Interviewer: The target is an antibiotic biosynthesis monooxygenase from the Cyanobacteriota/Melainabacteria group: MSSSNGKPLCLIVKVKAVPGKELELKEVLTRMIEPTRQEPGCIAYQLYANEKSDTFFFYELWETAAHLDAHGKTEHYQRLVKERVGLVADGGENTRLEEVLV

The starting binder is a nanobody, numbered sequentially: QVQLVESGGGSVQAGGSLRLSCAASGRTISDFDVAWFRQAPGKERENVAVIIFIVDSAYYAESVKGRFTISRDNAKNTVYLQMNSLKPEDTAVYYCAAGNGYFFDVGDESDYAYWGQGTQVTVSS

How does it sit?

Designer: It has no reliable placement. All structures and binding effects here are computed predictions, not experimental findings. This is our first working design, which a variant replaces only by outscoring it.

Interviewer: What do V55T in CDR2 and Y102Q in CDR3 do?

Designer: They give a better predicted binder, and both stay. A pose emerges, with binder Thr55 against target Ala65, Leu68 and Asp69, hydrogen-bonding to the aspartate as valine's side chain could not. Binder Gln102 rests on target Gly92 and bonds to the Lys14 backbone.

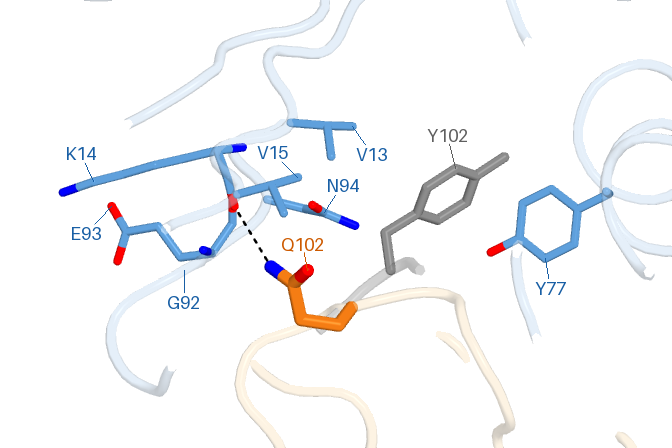
Y102Q near target Lys14 and Gly92, with the old side chain gray, the new orange and target residues blue. Only one of the repeated predictions is pictured each time, with dashes for its possible hydrogen bonds; the text counts only contacts that most of the models share.

Interviewer: And F53Q with N100I?

Designer: That variant is far superior by the score and becomes the working design. Binder Gln53 replaces ring packing on target Asn94 with a hydrogen bond to its backbone, while position 100 still only grazes the surface. Binder Gln102 gains bonds to target Glu93 and Asn94, and binder Phe103 to target Arg84, though binder Tyr59 loses its bond to target Asp69. Polar pairing along the target strand may explain the gain.

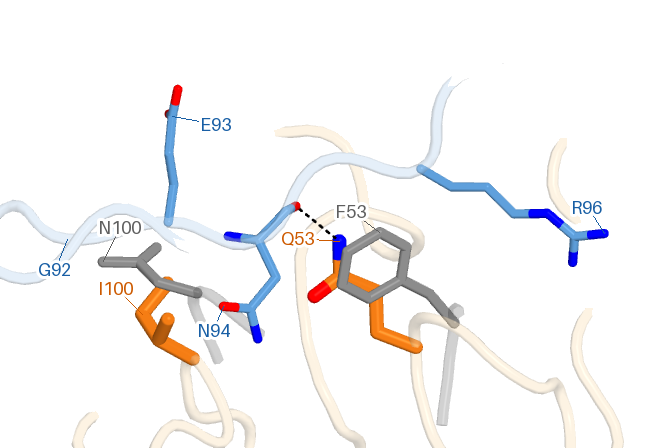
N100I and F53Q beside target Gly92, Glu93, Asn94 and Arg96.

Interviewer: What about G99N, G101N and V106P in CDR3?

Designer: Predicted binding is better, so all are kept. Binder Gly101 only brushed target Asn94, whereas Asn101 bonds to it through its own backbone. Positions 99 and 106 make no lasting contact. Binder Phe103 adds packing on target Val13 and Phe58, and binder Gln102 on target Val88, though both shed hydrogen bonds. Replacing glycines and adding proline may stiffen the loop.

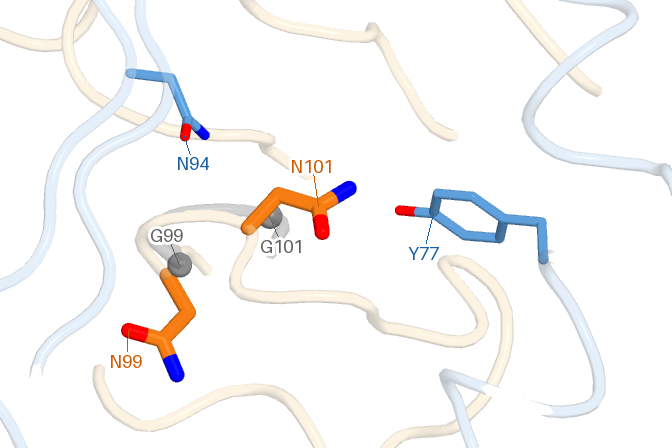
G101N and G99N with target Tyr77 and Asn94.

Interviewer: How do N101T, F103Y and F104W fare?

Designer: They make a far poorer predicted binder. Binder Thr101 bonds to target Gly92 instead of Asn94, and binder Trp104 gains packing. But Tyr103 loses phenylalanine's seat among target Val13, Val15, Leu29 and Leu80, a greasy pocket that may reject a hydroxyl.

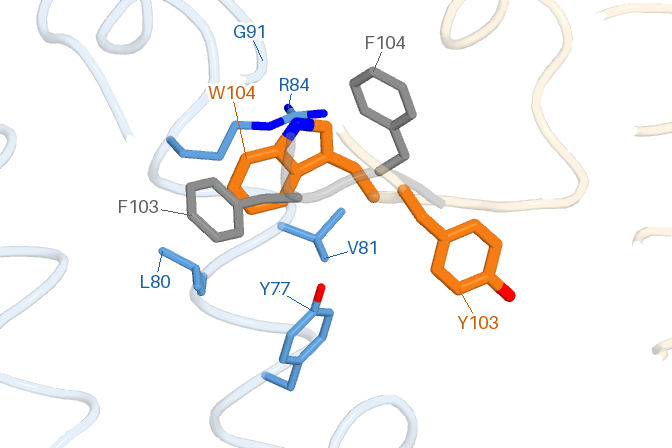
F103Y and F104W near target Tyr77, Leu80 and Arg84, with the old binder overlaid on the new pose.

Interviewer: S57H, I100V and F103L?

Designer: Far inferior by the score. Binder His57 keeps serine's bond to target Asp69 and binder Val100 stays peripheral, but Leu103 packs only against target Leu80, perhaps underfilling the pocket. Binder Ile54 and Thr55 also lose hydrogen bonds.

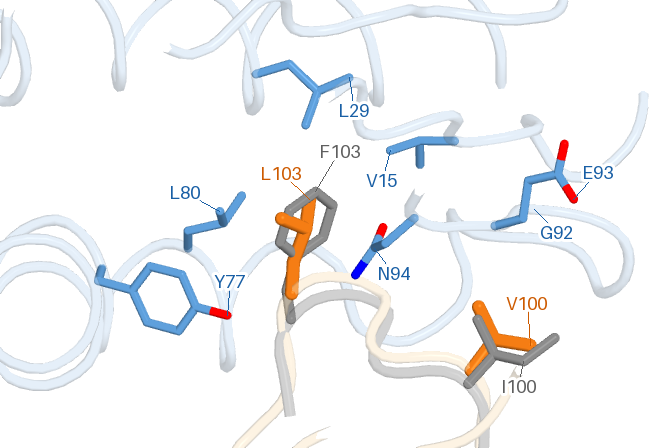
F103L and I100V with target Val15, Leu29, Leu80 and Gly92.

Interviewer: Suppose the changes are Y59F, F103I and F104I.

Designer: Predicted binding is much poorer, with no dependable pose. Binder Tyr59 had leaned on target Lys73, and binder Phe103 had filled the pocket, where branched isoleucine may substitute badly for a flat ring.

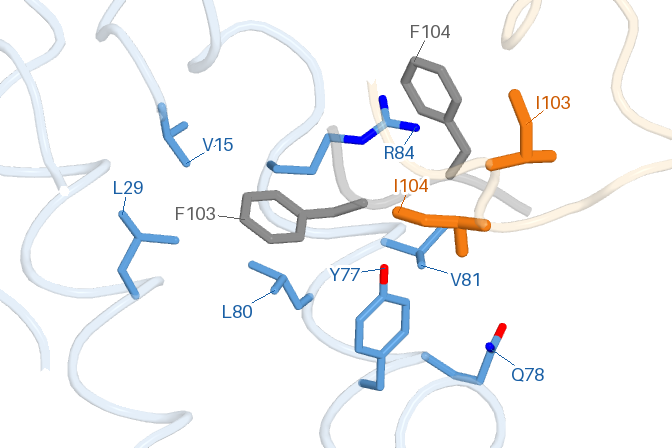
F103I and F104I overlaid on the earlier pose, near target Leu29, Leu80 and Val81.

Interviewer: What of T55Y, I100L and N101Q?

Designer: The variant is far inferior by the score and cannot be placed reliably. Tyrosine may be too bulky where binder Thr55 meets the target helix at Asp69.

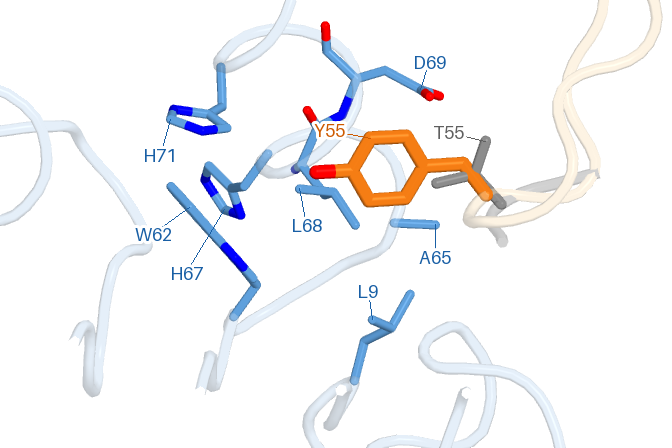
T55Y overlaid on the earlier pose, beside target Ala65, Leu68 and Asp69.

Interviewer: And I52K, D105N and D111E?

Designer: This is a better predicted binder and the new working design. Binder Asp105 only skimmed target Val81, while neutral Asn105 hydrogen-bonds to target Gln78. Binder Glu111 preserves the salt bridge to target Arg84, and position 52 still makes no steady contact. Binder Gln102 regains its bond to target Asn94, although packing on target Gly92 and Phe58 is lost. The added bonds plausibly outweigh that.

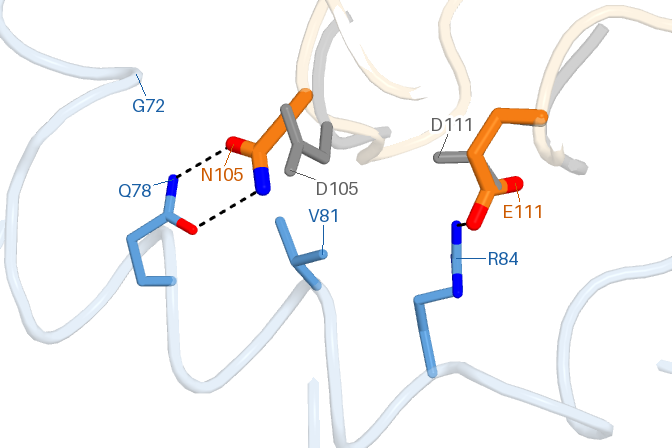
D105N and D111E with target Gln78, Val81 and Arg84.

Interviewer: What happens with Y59P and F103R?

Designer: By the score it is far inferior, and no clear pose remains. Arginine would bring charge into the hydrophobic pocket, while proline removes the ring lying on target Lys73 and may distort CDR2.

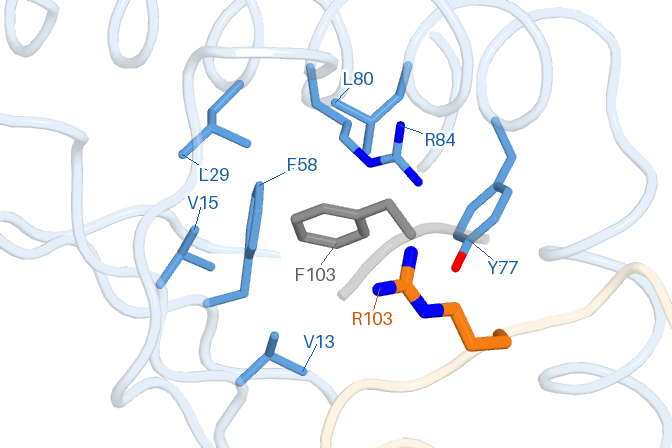
F103R overlaid on the earlier pose, among target Val13, Val15, Leu29 and Leu80.

Interviewer: T55Y paired with N101R?

Designer: A much poorer predicted binder, without a settled placement. Losing threonine's compact fit and its bond to target Asp69 is again a possible cause, but both tyrosine variants also alter binder Asn101.

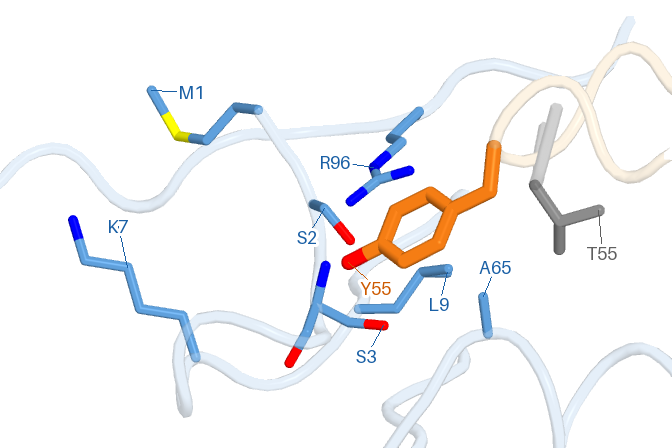
T55Y overlaid on the earlier pose, near target Leu9, Ala65 and Arg96.

Interviewer: How about I29L in CDR1 with Q102Y?

Designer: That pair is far inferior by the score. Binder position 29 has no steady contact either way. Tyr102 lies against target Gly92 but gives up glutamine's bonds to target Lys14, Arg84 and Asn94, suggesting that this polar network matters.

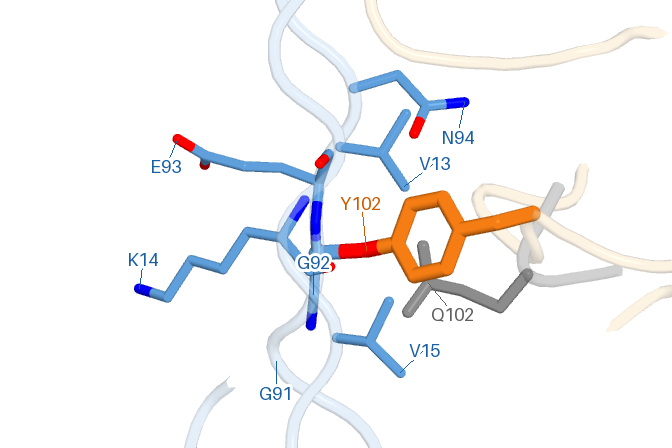
Q102Y beside target Lys14, Gly92 and Asn94.

Interviewer: And Y59W with Q102I?

Designer: Predicted binding is far poorer. Binder Trp59 loses tyrosine's contact with target Lys73. Binder Ile102 packs widely, including on target Val13 and Val15, and makes new backbone bonds, but glutamine's bonds disappear, as does the one from binder Asn101 to target Asn94. Extra packing apparently cannot compensate.

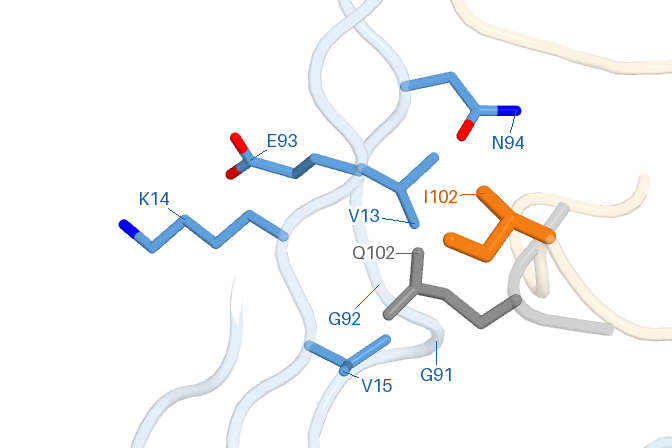
Q102I among target Val13, Val15, Gly91 and Asn94.

Interviewer: What comes of I54K, I100L and F104M?

Designer: The result is far inferior by the score, with an uncertain pose. Binder Ile100 and Phe104 had touched only lightly, but Ile54 had nestled against target Leu9, Leu11 and the strand from Asn94 to Arg96. Lysine's charge probably suits that patch badly.

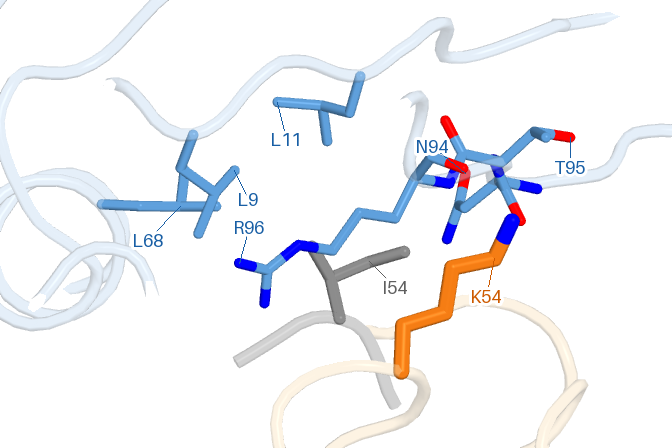
I54K overlaid on the earlier pose, near target Leu9, Leu11 and Arg96.

Interviewer: I54V with I100L?

Designer: It is a far poorer predicted binder. Binder Val54, one carbon smaller, retains only target Leu9, so reach seems important. Binder Leu100 stays marginal, and binder Asn101 loses its bond to target Asn94.

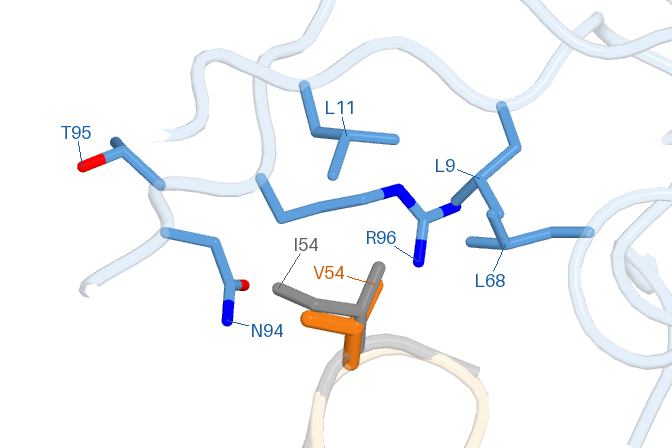
I54V with target Leu9, Leu11, Thr95 and Arg96.

Interviewer: And I54N with F104I?

Designer: Greatly inferior by the score, with no trustworthy pose. Polar asparagine may be unable to replace isoleucine against the target leucines, though the change at 104 could contribute.

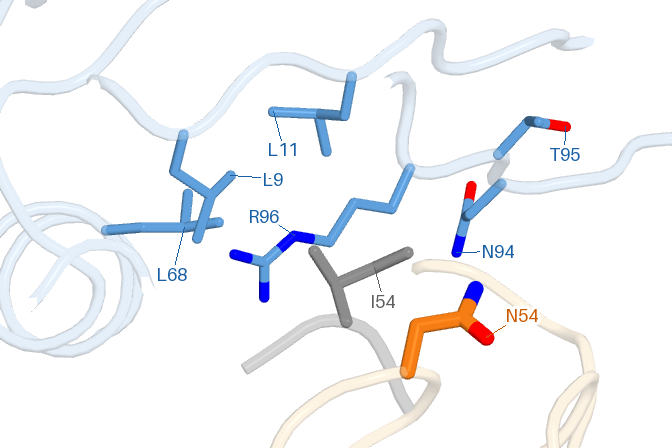
I54N overlaid on the earlier pose, beside target Leu9, Leu11 and Asn94.

Interviewer: What do N101P, Q102Y and F104A give?

Designer: A much poorer predicted binder. Binder Pro101 keeps the backbone bond to target Asn94, and binder Ala104 grazes the same residues as phenylalanine. Tyr102 retains packing on target Val88 but none of glutamine's bonds, which is the likeliest cost.

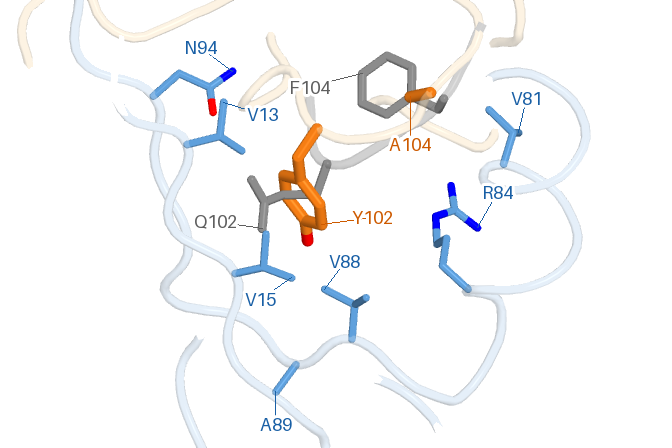
Q102Y and F104A near target Val81, Arg84, Val88 and Asn94.

Interviewer: And F103Y, F104W and E111D?

Designer: Together they are far inferior by the score. Binder Tyr103 packs only on target Arg84, and binder Trp104 merely brushes target Tyr77. Binder Asp111 loses the salt bridge, but aspartate made it in earlier designs, so a shifted loop seems likelier than insufficient length.

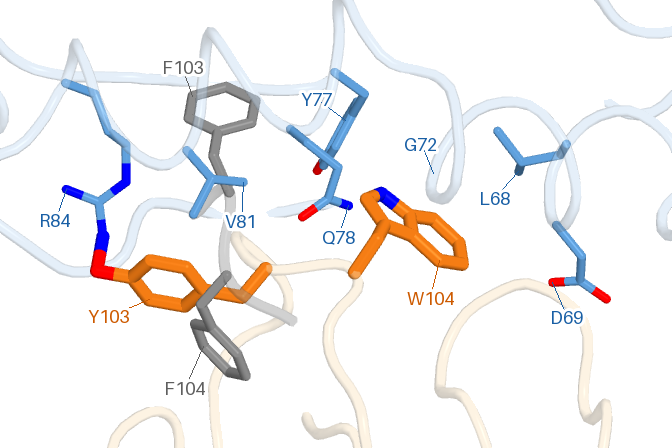
F103Y and F104W with target Tyr77, Val81 and Arg84.

Interviewer: Which design is best overall?

Designer: The one carrying I52K, F53Q, V55T, G99N, N100I, G101N, Y102Q, D105N, V106P and D111E. It has a confident modelled interface and is a far better predicted binder than the start: QVQLVESGGGSVQAGGSLRLSCAASGRTISDFDVAWFRQAPGKERENVAVIKQITDSAYYAESVKGRFTISRDNAKNTVYLQMNSLKPEDTAVYYCAANINQFFNPGDESEYAYWGQGTQVTVSS

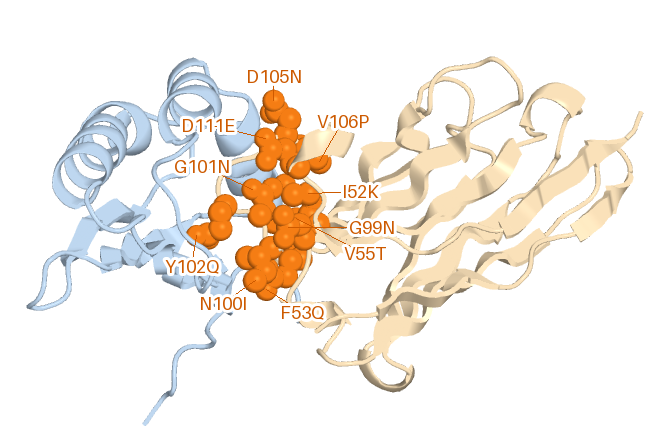
The final complex, with the target pale blue, the binder pale orange and side chains differing from the start as orange spheres.

Interviewer: What does this target want from a binder?

Designer: The changes come in groups, so individual roles are inferred. The predictions favor two hydrophobic anchors: binder Ile54 against target Leu9 and Leu11, and binder Phe103 in the pocket of target Val13, Val15, Leu29, Tyr77 and Leu80.

Around these they favor polar partners. Binder Gln53, Asn101 and Gln102 bond to target Asn94, with Gln102 also reaching target Lys14 and Arg84. The binder's small Thr55 and Ser57 suit target Asp69, its Asn105 pairs with target Gln78, and its acidic Glu111 meets target Arg84. Binder Tyr59 adds a ring against target Lys73.

The predictions argue against smaller or polar residues at binder position 54, tyrosine at 55, tyrosine or isoleucine at 102, and trading Phe103 for a hydroxylated ring, an aliphatic chain or a charge.